Side-chain edits in a minibinder against an isochorismatase

The starting design is a helical minibinder of 72 residues, set against loops and short helical stretches of an isochorismatase from Pseudomonadota. Every structure and outcome here is a computed prediction, untested by experiment.

Target sequence: MLIRADESALIVIDMQERLVPAMQAPARTIRNTRTLCAGAREMNIPIVMTEQYPKGLGKTVPELQTPDATVLPKMHFSCMEDEGFAAHFRSLDRKQAVIAGMEAHICVVQTAASLIEDGYEVFVVSDATASRTLESEAACIARLSACGAGIVTTEMVVFEWLGRAGTPEFKNLLHLIK

Starting binder sequence: NEELEAEIDRLFRAIAAVLAQLAGNDYAWMRFYAFFGEVPALADQGDDEDNLRRQIRLARDFHNELLRIRDQ

On the binder's first helix, Asp9, Arg13 and Ala16 gather around target Arg18, while Phe12 rests against target Tyr53, Lys55 and Gly56. Binder Ala23, in a loop, and Asp26, on the second helix, meet target Arg132. That helix then lays Trp29, Phe32, Tyr33, Phe36, Val39 and Pro40 across a largely nonpolar surface. Each step edits the baseline, the best design so far, and is judged against it.

Step 1. What happens with arginine in place of Trp29 and isoleucine in place of Tyr33? Prediction: Computed affinity decreases sharply, and the baseline stays. Trp29 lies against target Leu19, Ala22 and Arg132, while Tyr33 touches target Phe77 and Ile106 and hydrogen-bonds to Glu103. The variant cannot be placed reliably. At least one ring probably matters, but a paired edit cannot say which.

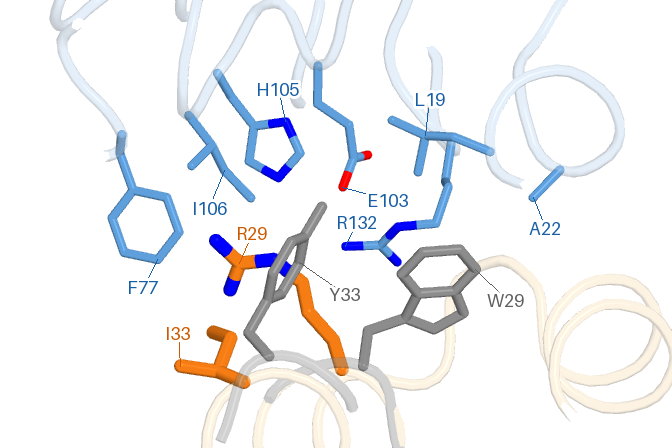
Arginine in place of Trp29 and isoleucine in place of Tyr33, overlaid on the earlier pose, with old side chains gray, new ones orange and target residues, including Leu19, Phe77, Glu103 and Arg132, blue. These views use one predicted model apiece and draw its polar contacts as dashes; some don't hold up in repeat predictions, and the text doesn't count them.

Step 2. How does tyrosine in place of Asp9 fare? Prediction: The edit is predicted to weaken binding and is dropped. Asp9 forms a salt bridge with target Arg18, which a neutral tyrosine cannot do. That is a plausible cause, though the variant's position on the target is uncertain.

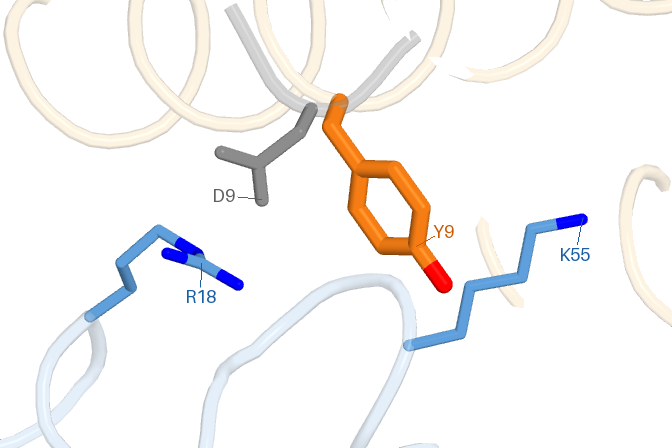
Tyrosine in place of Asp9, with target Arg18 and Lys55.

Step 3. What about aspartate in place of Arg13, one turn along? Prediction: Modelled affinity increases, and this variant becomes the baseline. Arg13 holds a positive charge close to target Arg18, whereas Asp13 forms a salt bridge with it, presumably turning repulsion into attraction. Binder Phe12 also gains contact with target Arg18, and binder Ala20 with target Ala22.

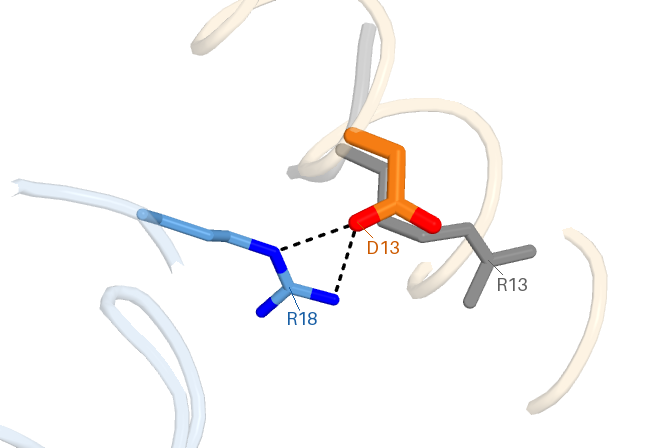
Aspartate in place of Arg13, with target Arg18.

Step 4. What does isoleucine in place of Trp29 do? Prediction: It is predicted to be very harmful, so Trp29 stays. Tryptophan's broad ring spans target Leu19, Ala22 and Arg132, and with isoleucine no dependable arrangement emerges. Being hydrophobic is apparently not enough here.

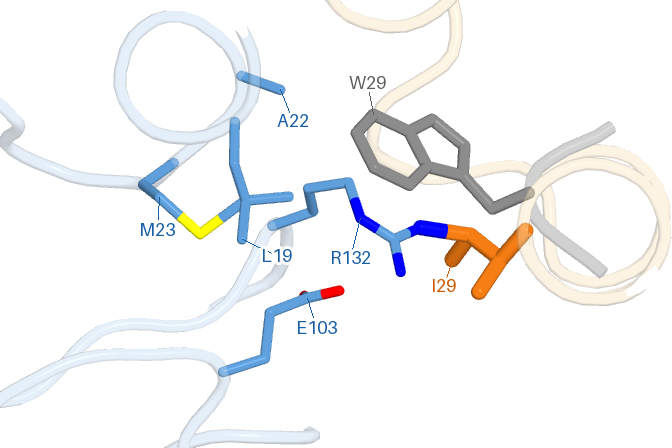
Isoleucine in place of Trp29, with target residues including Leu19, Ala22 and Arg132.

Step 5. Can lysine serve in place of Tyr33? Prediction: Expected affinity decreases steeply, and the edit is discarded. In this baseline, Tyr33 hydrogen-bonds to target Glu103 and touches Ile106. Lysine could in principle pair with the glutamate, but the variant has no trustworthy placement. A flexible, charged chain seems a poor substitute for the ring.

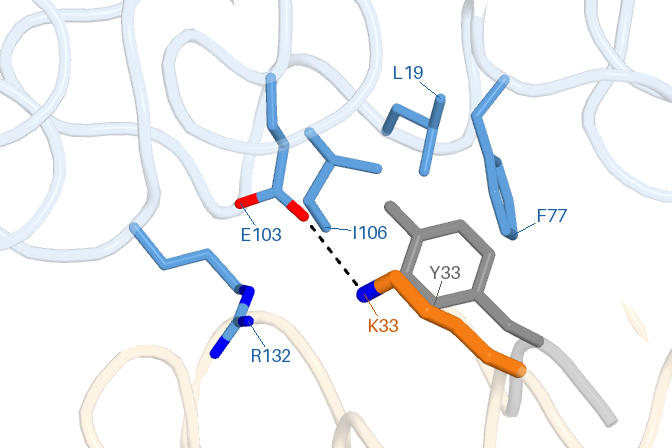
Lysine in place of Tyr33, with target residues including Phe77, Glu103 and Ile106.

Step 6. What follows from tyrosine in place of Trp29? Prediction: Binding is predicted to weaken, leaving the baseline as it is. Tyrosine keeps the contact with target Arg132 but loses Leu19 and Ala22, and binder Ala20 also parts from target Ala22. The penalty is milder than with isoleucine, suggesting that a smaller aromatic ring does part of tryptophan's job.

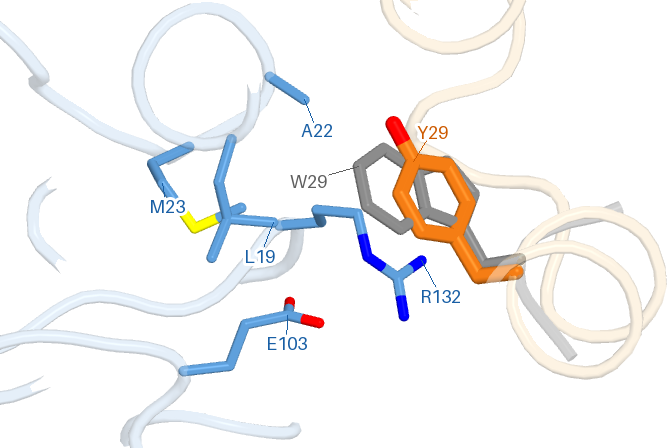
Tyrosine in place of Trp29, with target residues including Leu19, Ala22 and Arg132.

Step 7. How does the loop take glutamate in place of Ala23? Prediction: The edit is predicted to be harmful and is set aside. Both residues touch target Arg132 and make a backbone hydrogen bond with it, but glutamate loses alanine's contact with target Ala22. No salt bridge appears in return, so an opposite charge nearby does not guarantee a pairing.

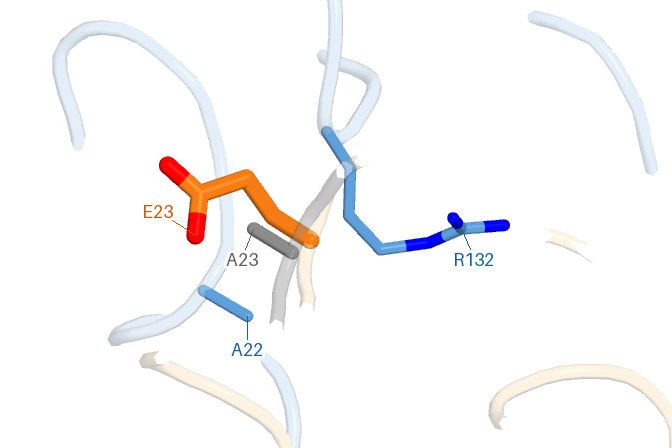
Glutamate in place of Ala23, with target Ala22 and Arg132.

Step 8. What comes of asparagine in place of Ala16? Prediction: Computed affinity decreases greatly, so alanine remains. Ala16 sits directly against target Arg18, and a larger, polar side chain may not fit there. The variant's structure is too uncertain to confirm this.

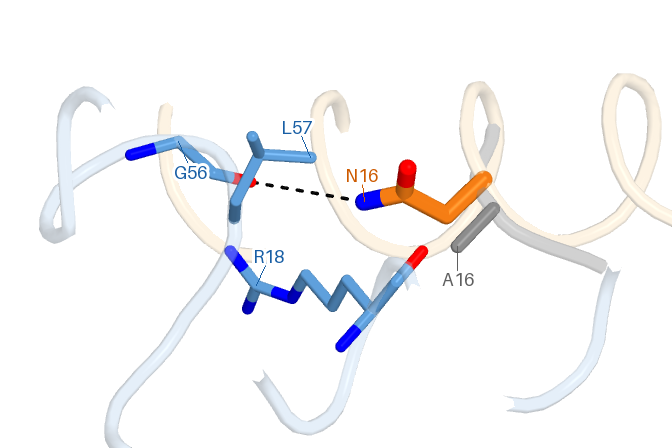
Asparagine in place of Ala16, with target Arg18, Gly56 and Leu57.

Step 9. What is the effect of tyrosine in place of His63? Prediction: The edit is predicted to be harmless but brings no clear gain, and the baseline keeps histidine. This position lies on the third helix, where neither side chain makes lasting contact with the target.

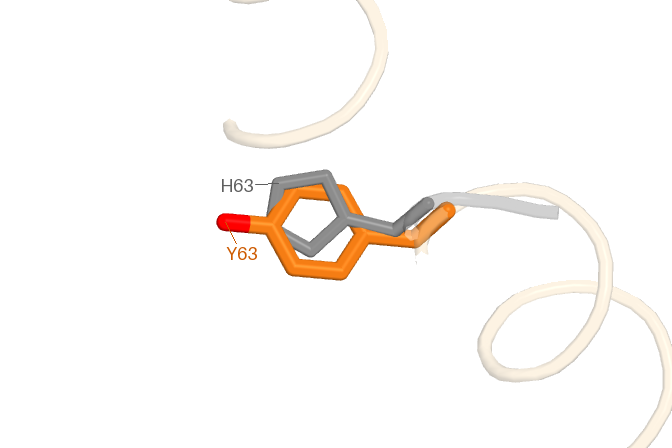
Tyrosine in place of His63, with no target residue near enough to draw.

Step 10. How does leucine do in place of Tyr33? Prediction: Modelled affinity decreases, and tyrosine stays. Leucine cannot form tyrosine's hydrogen bond to target Glu103. It costs less than lysine, perhaps because a nonpolar chain better suits target Ile106, but its own contacts cannot be read with confidence.

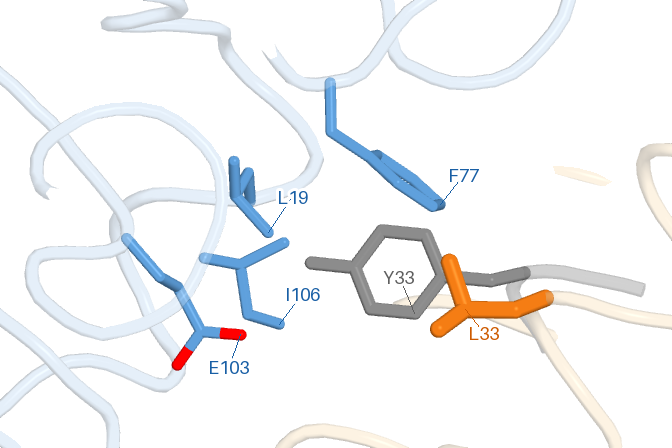
Leucine in place of Tyr33, with target Leu19, Phe77, Glu103 and Ile106.

Step 11. What happens with alanine in place of Pro40? Prediction: The edit is predicted to strengthen binding and joins the baseline. Proline touches target Tyr53 and Met75, and alanine only Tyr53, so the contacts do not explain the gain. Alanine may steady the second helix, since proline lacks the backbone amide hydrogen that helices use.

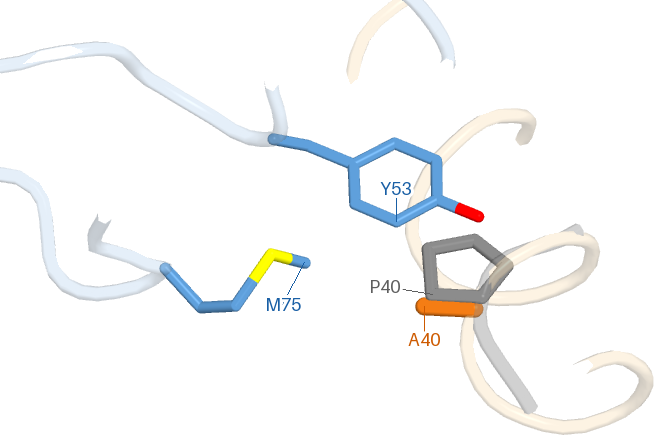
Alanine in place of Pro40, with target Tyr53 and Met75.

Step 12. And isoleucine in place of Phe36, one turn earlier? Prediction: Expected affinity increases, and Ile36 is carried forward. Phenylalanine reaches target Tyr53, Gly56 and Leu57, while isoleucine here retains only Tyr53. Binder Ala40 gains contact with target Met75, and binder Tyr33 loses its hydrogen bond to target Glu103. The smaller side chain may let the helix settle differently, though these contacts give no clear explanation.

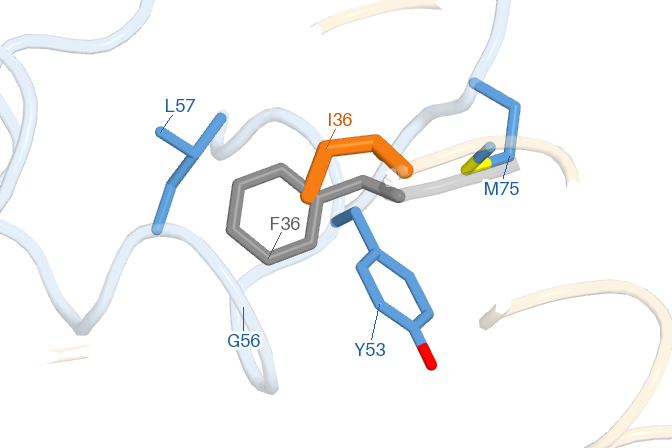
Isoleucine in place of Phe36, with target Tyr53, Gly56, Leu57 and Met75.

Step 13. On this baseline, what does leucine in place of Tyr33 do? Prediction: It is predicted to weaken binding severely and is not kept. Either side chain touches target Phe77, and the visible loss lies elsewhere, between binder Ala20 and target Ala22. That hardly accounts for so large a drop. Since this baseline already lacks the hydrogen bond to target Glu103, tyrosine's shape probably matters in itself.

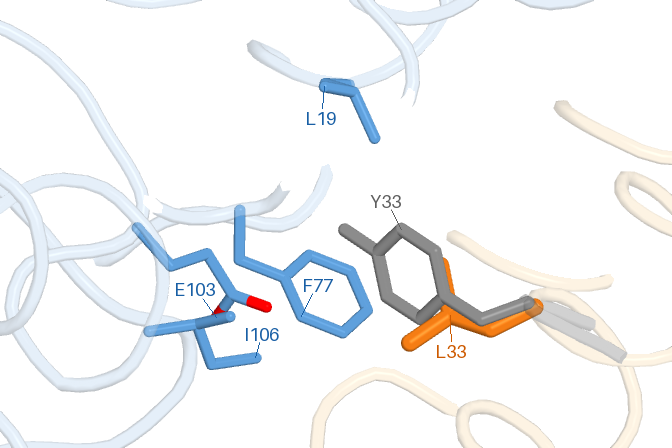
Leucine in place of Tyr33, with target Leu19, Phe77, Glu103 and Ile106.

Step 14. What does tryptophan in place of Phe12 do on the first helix? Prediction: The edit is predicted to be helpful and enters the baseline. Tryptophan keeps the contacts with target Arg18 and Gly56 and adds Tyr53, its larger ring apparently spanning this patch better. Binder Tyr33 also recovers its hydrogen bond to target Glu103 and its contact with Ile106.

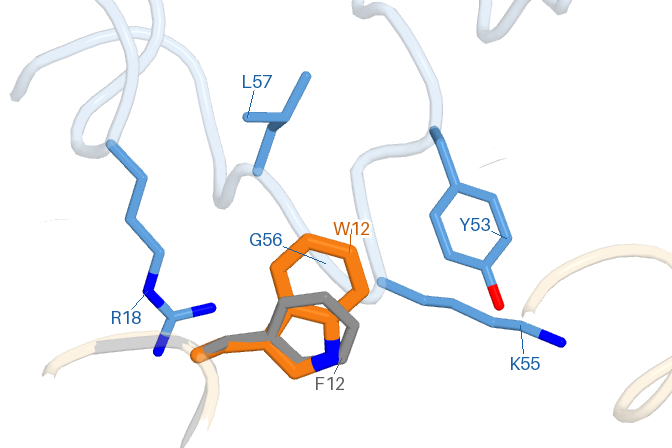
Tryptophan in place of Phe12, with target residues including Arg18, Tyr53 and Gly56.

Step 15. How does histidine in place of Trp12 compare? Prediction: Computed affinity decreases sharply, so tryptophan stays. Histidine still meets target Arg18 and Gly56 but misses Tyr53. Binder Ala20 loses target Ala22, and binder Ile36 loses target Leu57, which it touches in this baseline. A small, polar ring likely offers too little nonpolar surface.

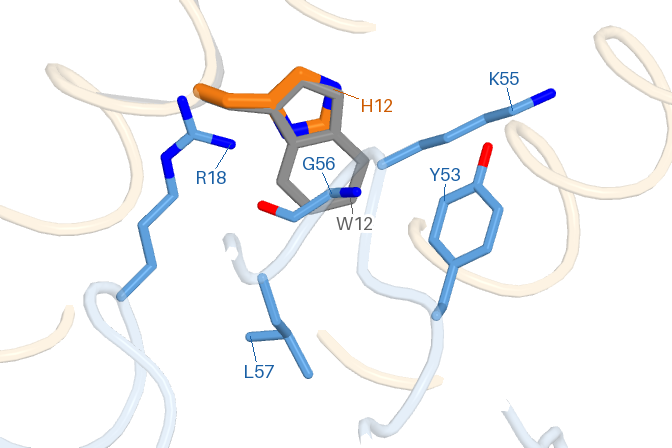
Histidine in place of Trp12, with target residues including Arg18, Tyr53 and Gly56.

Step 16. What about valine in place of Ala20 together with leucine in place of Phe32? Prediction: Modelled affinity increases, and both edits are kept. On the first helix, valine holds target Ala22 and adds the nonpolar Pro21. On the second, leucine touches target Leu57 as phenylalanine does. Binder Ile36 gains target Met75, while binder Tyr33 loses its links to target Glu103 and Ile106. The new nonpolar contacts may explain the gain, but neither edit can be credited alone.

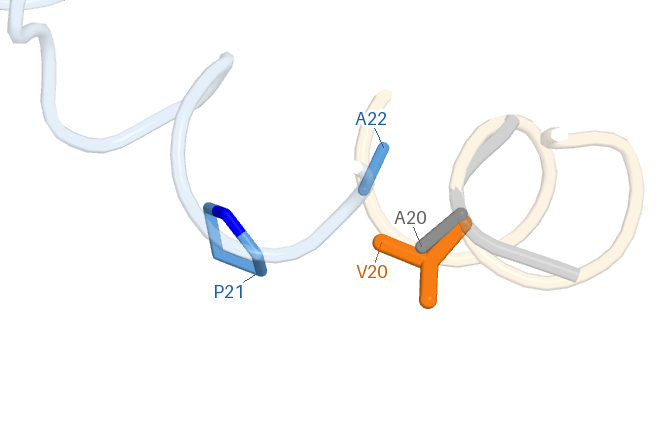
Valine in place of Ala20, with target Pro21 and Ala22.

The best design overall is that of step 16. It carries Trp12, Asp13, Val20, Leu32, Ile36 and Ala40, has a confidently modelled interface, and is predicted to bind far more strongly than the start.

Final binder sequence: NEELEAEIDRLWDAIAAVLVQLAGNDYAWMRLYAFIGEVAALADQGDDEDNLRRQIRLARDFHNELLRIRDQ

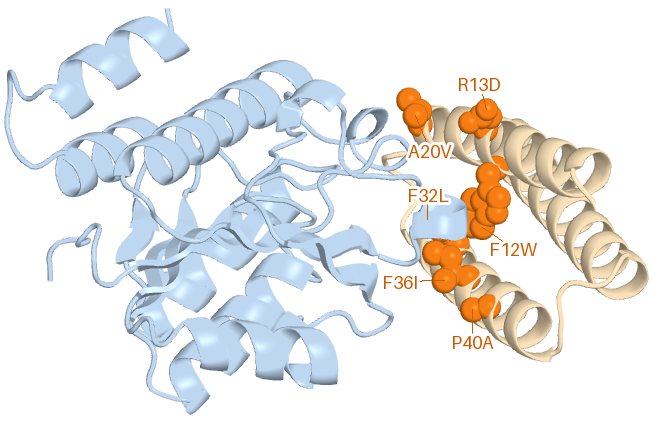
The whole final complex, with the target pale blue, the binder pale orange and side chains that differ from the start as orange spheres.

What, then, does this target want from a binder? Around target Arg18, the predictions favor aspartates at binder positions 9 and 13, a small alanine at 16, and a tryptophan at 12 that also reaches target Tyr53. Near target Ala22 and Arg132, they favor alanine at 23 and tryptophan at 29, accompanied by a salt bridge from binder Asp26, which no step tests. Position 33 does best with tyrosine, whether or not it hydrogen-bonds to target Glu103. Along target Tyr53, Leu57 and Met75, modest nonpolar side chains are favored: Ile36 and Ala40 beside the unedited Val39, and Leu32 as tested jointly with Val20, which meets target Pro21 and Ala22.

The predictions argue against a positive charge at 13, tyrosine at 9, larger polar side chains at 16 or 23, smaller side chains at 12 or 29, nonaromatic ones at 33, and proline at 40.